# Nanobody substitutions against UPF0235 protein Shel_02050

Target, Shel_02050 from Slackia heliotrinireducens: MISDTLGPMSSDVTQIPIHATPKAQRNAVAGVKADDTGRLEVQVRVTVAPEGGKANKAVCETLAKAIGVSKSKVSIVRGETSRHKMAQVEAPSADIEAWMDGLPRL

Starting nanobody, numbered sequentially: QVQLVESGGGSVQPGGSLRLSCVVSGYTSSIHFVGWFRQVPGKGLEWVSGILRKSGYPYYADSVKGRFTISQDNAKNTVYLQMNSLKPEDTAMYYCAALDRSGIFSPEYDYWGKGTQVTVSS

Modelled complex:
Amino acid sequence: MISDTLGPMSSDVTQIPIHATPKAQRNAVAGVKADDTGRLEVQVRVTVAPEGGKANKAVCETLAKAIGVSKSKVSIVRGETSRHKMAQVEAPSADIEAWMDGLPRL
Amino acid sequence: QVQLVESGGGSVQPGGSLRLSCVVSGYTSSIHFVGWFRQVPGKGLEWVSGILRKSGYPYYADSVKGRFTISQDNAKNTVYLQMNSLKPEDTAMYYCAALDRSGIFSPEYDYWGKGTQVTVSS
Repeated sequence: MISDTLGPMSSDVTQIPIHATPKAQRNAVAGVKADDTGRLEVQVRVTVAPEGGKANKAVCETLAKAIGVSKSKVSIVRGETSRHKMAQVEAPSADIEAWMDGLPRL
Repeated sequence: QVQLVESGGGSVQPGGSLRLSCVVSGYTSSIHFVGWFRQVPGKGLEWVSGILRKSGYPYYADSVKGRFTISQDNAKNTVYLQMNSLKPEDTAMYYCAALDRSGIFSPEYDYWGKGTQVTVSS
């Protein structure tokens, strides 16, 4: 029988504010930093140039690898042409919070 | 429901010190990040400092680094802003604000206090 209670099963989508740095030496999630407005942003470095969708694809792949989800579960939903982006991840907010707790503070 | 109450504002001479307090009450276990903002009349809000509640890791705006220290006492659900070497340009209404864990990724803070006035003048 399929569970009659939908416990903490993930159907959640969690949004992550990020700052993307293109033309870096490597693809990496570097840590968490507060921006000038006091917003917490995950710092993502990608090797590709900032133009077009290639940077966004690299950001999503880099995030997916760091979080441990398939890249199909990560997309950019705001700021496609900005270094300040909102990523969307198909994962529970509690899992993403736990993941972020382990990141370096910058 | 989360509530934030600031205190500790007042008037001091340049070079003086004040310690602001922000008491966080209600549903406090969900609060992830607590920040201080300030506003001079006729200007927008300026972020000053913030602290990660779980780790206690502090963040500062460049304008206050080295002069202000944010800290917390989780047993009292209170965040402090120690303001040293105060300057006339630090004169503002200071607001405490908090991010809920469900809003950790929000561009806007979820809860705001009513503010406490800091005045630095001769």

All structures and outcomes here are computed predictions, and none has been confirmed by experiment.

## Y57W + R101A + P107V

Q: The binder's Y57 (CDR2) rests on target R105, while its R101 and P107 (CDR3) meet target E97 and R39. What does Y57W + R101A + P107V do to this starting template?

A: It is predicted to impair binding. No reliable pose emerges, so no single substitution can be blamed.

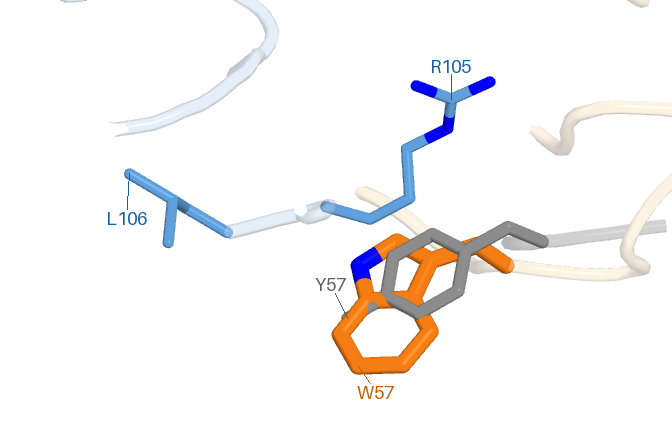
Y57W near target R105 and L106, with the old side chain gray, the new one orange and target residues blue. Only one of the repeated predictions is pictured each time, with dashes for its possible hydrogen bonds; some don't hold up in repeat predictions, and the text doesn't count them.

## F105M

Q: In CDR3, F105 lies against target T14, Q15, P17, I96 and M100. How does F105M fare?

A: The mutant is predicted to bind worse, and its placement is uncertain. This largely nonpolar patch may prefer a broad ring to a flexible chain.

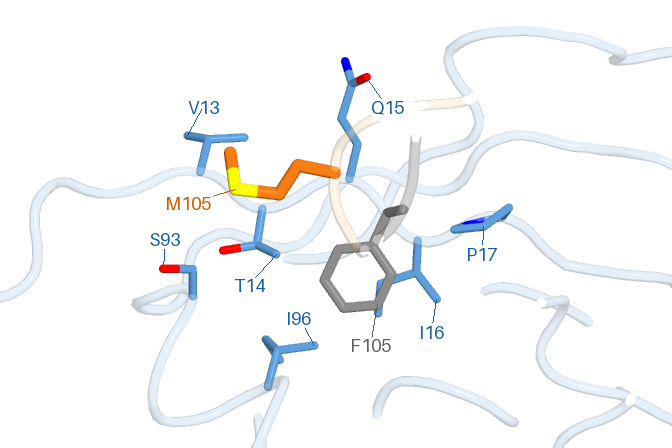
F105M overlaid on the template's pose, near target T14, P17 and I96.

## Y57N

Q: Y57N replaces the CDR2 ring lying on target R105 with a small amide. What follows?

A: The modelled interface improves, and this mutant becomes the template. N57 still meets target R105 and hydrogen-bonds to the side chain and backbone of target D101. The pose shifts: binder S55 bonds to target D101 and the binder's P58 backbone to target R105, while binder K54 loses its salt bridge and Y59 its hydrogen bond. The new polar network probably outweighs the losses.

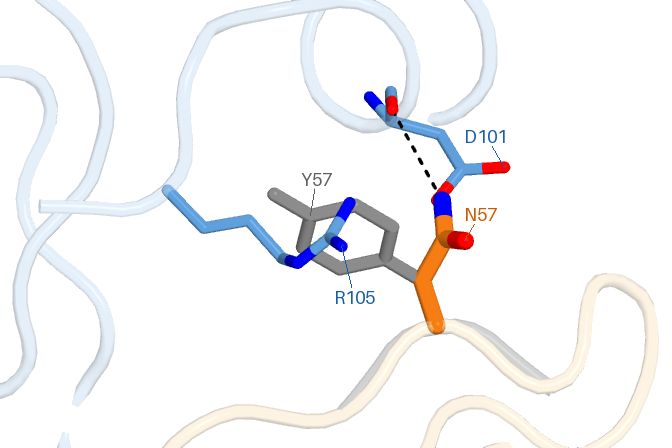
Y57N near target D101 and R105, with the old binder overlaid on the mutant's pose.

## Y59I + G103L + I104W

Q: Y59 (CDR2) now covers target V32, L40 and R105. In CDR3, G103 grazes target E97, and I104 meets target E97 and M100. What comes of Y59I + G103L + I104W?

A: The modelled interface deteriorates sharply, leaving no dependable pose. Losing the tyrosine ring or crowding CDR3 could be responsible.

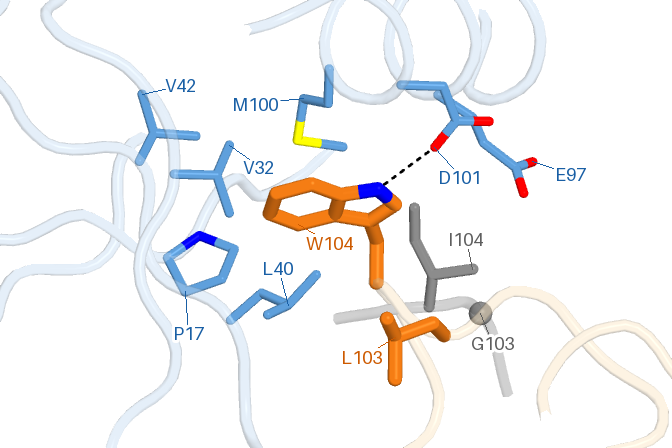
I104W and G103L near target L40, E97 and M100.

## G103K + I104V + P107E

Q: Besides G103 and I104, which face target E97, CDR3 has P107 brushing target R39. How does G103K + I104V + P107E compare?

A: It is predicted to bind far worse. The new charges look complementary to the target's, but without a trustworthy pose the cause stays unclear.

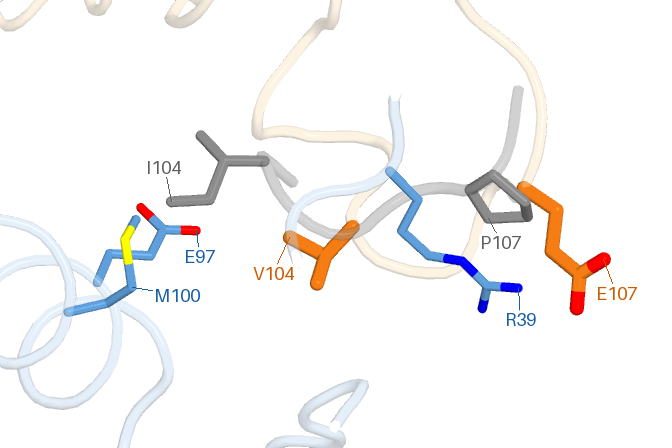
I104V and P107E overlaid on the template's pose, near target R39, E97 and M100.

## L52P + I104V + S106Y

Q: L52 (CDR2) skims target M100 and D101. In CDR3, I104 leans on target E97 and M100, and S106 grazes target R39. What does L52P + I104V + S106Y do?

A: Binding is predicted to be impaired. Binder P52 and Y106 make only glancing contacts, V104 holds none steadily, and N57 loses its bond to the target D101 side chain. Valine's shorter reach may contribute.

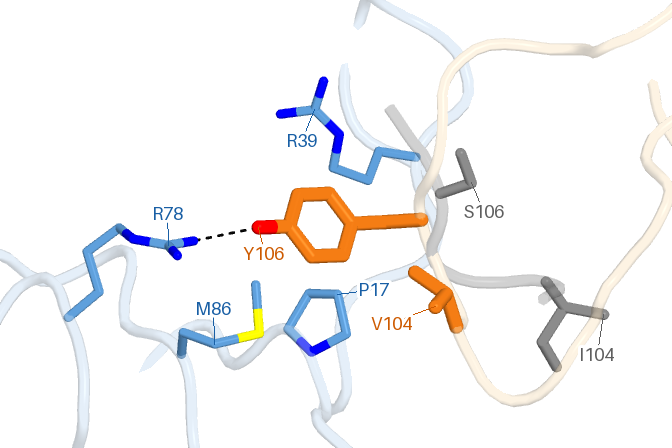
I104V and S106Y near target P17 and R39, with the old binder overlaid.

## K54R

Q: K54 in CDR2 has no lasting target contact in the template. What is the effect of K54R?

A: Predicted binding is essentially unchanged, so the template keeps lysine. R54 only brushes target E97, A98 and D101, apparently too loosely for its charge to help.

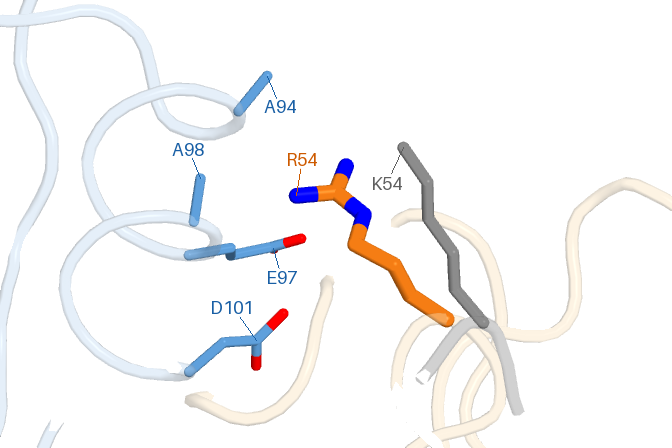
K54R near target E97, A98 and D101.

## P58F + Y59Q + F105H

Q: In CDR2, the P58 backbone bonds to target R105, which binder Y59 also touches. F105 in CDR3 sits on target I16, P17, L40 and M100. What about P58F + Y59Q + F105H?

A: This mutant is predicted to bind much worse and cannot be placed reliably. More polar residues at both aromatic positions plausibly weaken nonpolar packing.

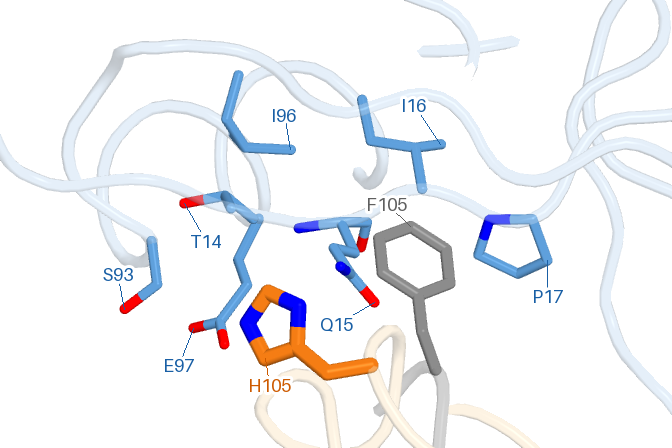
F105H near target I16, P17 and I96.

## Y59A

Q: Y59A shortens the CDR2 side chain spanning target V32, L40 and R105. What happens?

A: The modelled interface deteriorates severely, with no credible pose. This lone substitution suggests that the ring supplies packing a methyl group cannot replace.

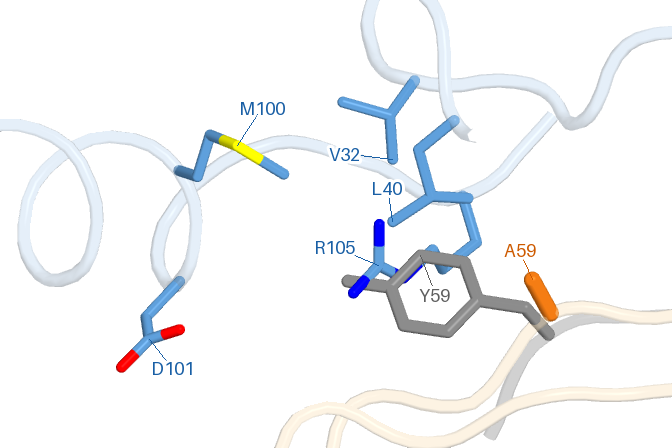
Y59A near target V32, L40 and R105.

## H32F + N57Y + L99K

Q: H32 (CDR1) grazes target E97, N57 (CDR2) bonds to target D101, and L99 (CDR3) has no steady target partner. How does H32F + N57Y + L99K fare?

A: It is predicted to impair binding greatly, and the pose is unresolved. Restoring tyrosine probably sacrifices the asparagine's hydrogen bonds, though the other substitutions may matter too.

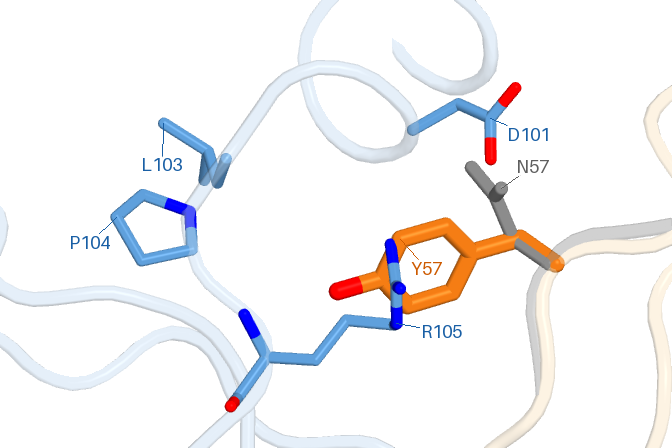
N57Y overlaid on the template's pose, near target D101 and R105.

## N57Y + P58L + S106A

Q: In CDR2, N57 and P58 bond to target D101 and R105, while S106 in CDR3 skims target R39. What does N57Y + P58L + S106A bring?

A: The mutant is predicted to bind far worse, with no convincing placement. That again fits a preference for asparagine at binder position 57.

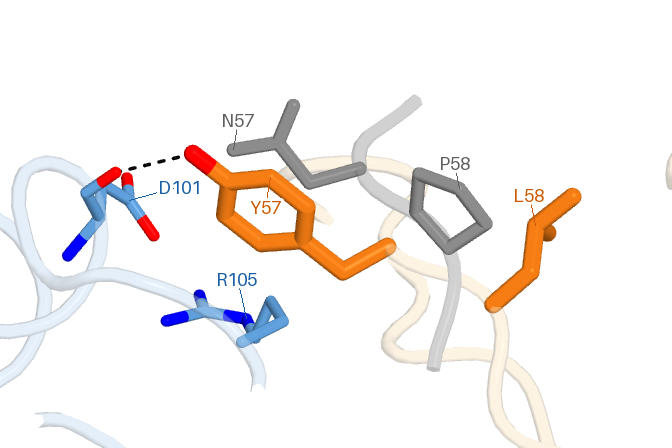
N57Y and P58L near target D101 and R105.

## S55Y + P58D + I104R

Q: S55 and P58 (CDR2) bond to target D101 and R105, and I104 (CDR3) rests on target E97 and M100. What follows from S55Y + P58D + I104R?

A: The modelled interface deteriorates greatly, and no pose is dependable. Tyrosine may be too bulky beside target D101, but its effect is not isolated.

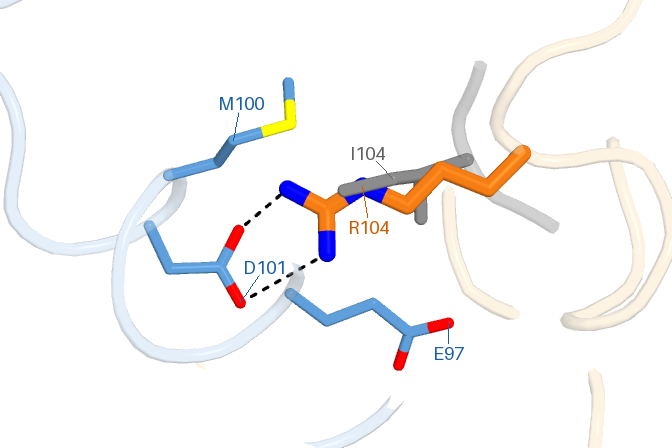
I104R near target E97, M100 and D101.

## F33M + G103D + I104R

Q: F33 (CDR1) contacts target L40, while G103 and I104 (CDR3) face target E97. How does F33M + G103D + I104R compare?

A: It is predicted to bind far better and becomes the template. R104 forms a salt bridge with target E97, M33 still meets target L40, now joined by binder L52, and D103 has no steady contact. Binder S55 and N57 lose their hydrogen bonds to the target D101 side chain. The salt bridge is a plausible contributor, although the credit cannot be divided and I104R does not rescue the previous mutant.

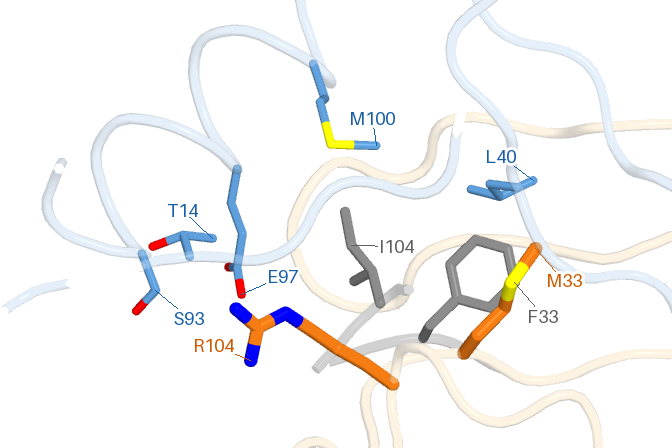
I104R and F33M near target L40, E97 and M100.

## S55F + P58A + Y109F

Q: In CDR2, S55 now nestles against target D101 and P58 bonds to target R105. Y109 (CDR3) brushes target T37 and G38. What does S55F + P58A + Y109F do?

A: Binding is predicted to be severely impaired, with no reliable pose. A ring at binder position 55 may again crowd target D101.

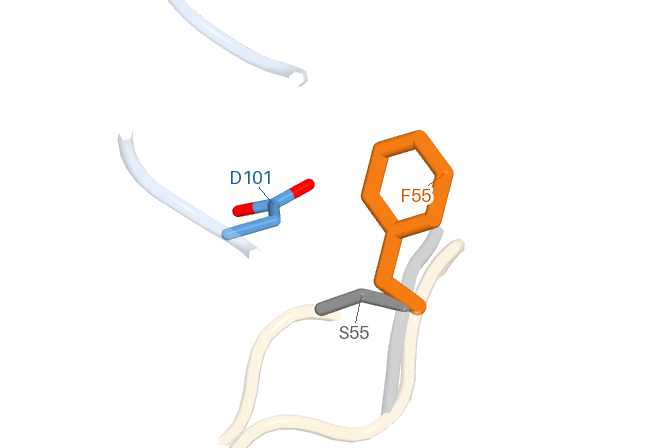
S55F overlaid on the template's pose, near target D101.

## S55D

Q: S55D alters only the CDR2 serine lying against target D101. What is the result?

A: The modelled interface deteriorates sharply. D55 makes no steady contact, and the backbone-mediated bonds from binder N57 and P58 to target D101 and R105 vanish, although binder K54 regains its salt bridge and N57 bonds to target R105. Repulsion between the aspartates likely displaces the loop.

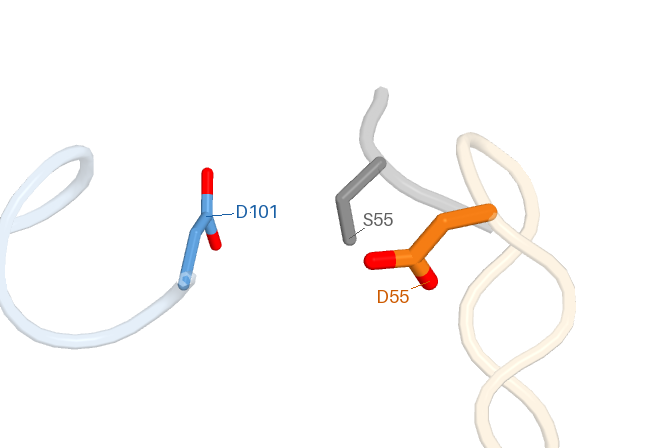
S55D near target D101.

## P58A + L99I + P107G

Q: P58 (CDR2) touches and bonds to target R105. In CDR3, L99 lacks a steady contact and P107 grazes target T37 and R39. How does P58A + L99I + P107G fare?

A: It is predicted to improve binding, and all three substitutions are kept. A58 loses the hydrogen bond, G107 only skims target R39, and I99 stays unengaged. Elsewhere, binder R104 bonds to target S93, and binder F105 trades target Q15 and P17 for T14 and S93. Removing prolines may let the loops settle differently, since the substituted residues' own contacts do not explain the gain.

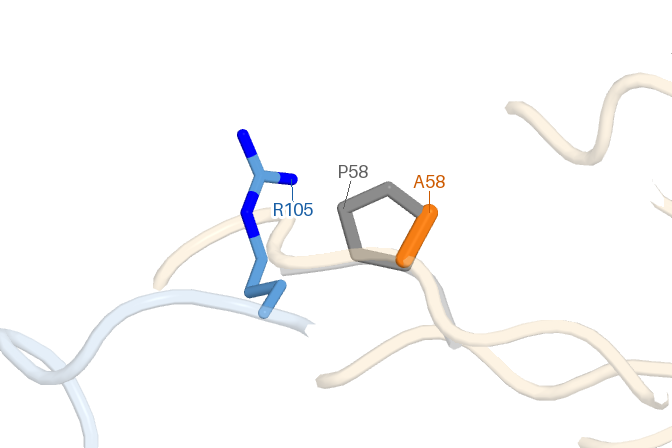
P58A near target R105.

## What the target wants from a binder

The best design carries F33M + N57 from Y57N, together with P58A + L99I + G103D + I104R + P107G, and is predicted to bind far better than the start.

Its sequence: QVQLVESGGGSVQPGGSLRLSCVVSGYTSSIHMVGWFRQVPGKGLEWVSGILRKSGNAYYADSVKGRFTISQDNAKNTVYLQMNSLKPEDTAMYYCAAIDRSDRFSGEYDYWGKGTQVTVSS

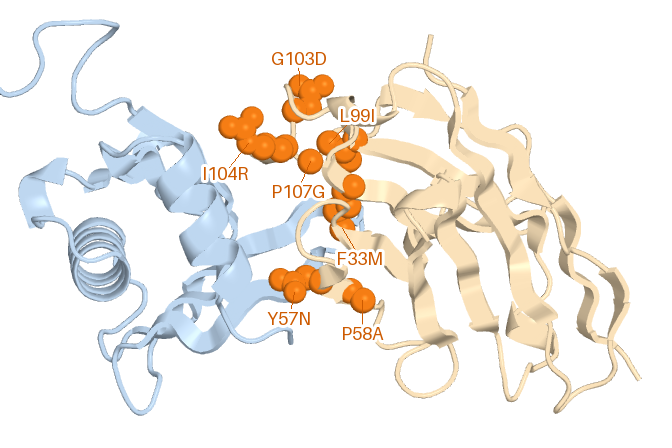
The final complex, with the target pale blue, the binder pale orange and substituted side chains as orange spheres.

The predictions favor aromatic anchors at binder positions 59 and 105: tyrosine over target V32, L40 and R105, and phenylalanine against target I16, I96 and M100. Binder M33 and L52 add nonpolar packing on target L40, while framework W47 covers target A34, T37 and G38.

Beside target D101, they favor small, neutral polar side chains, the binder's S55 and N57. Charges pair up elsewhere, with binder R101 and R104 on target E97 and binder D62 on target K33.

They argue against removing either aromatic anchor, restoring tyrosine at binder position 57, or placing an acid, and probably a bulky ring, at binder position 55.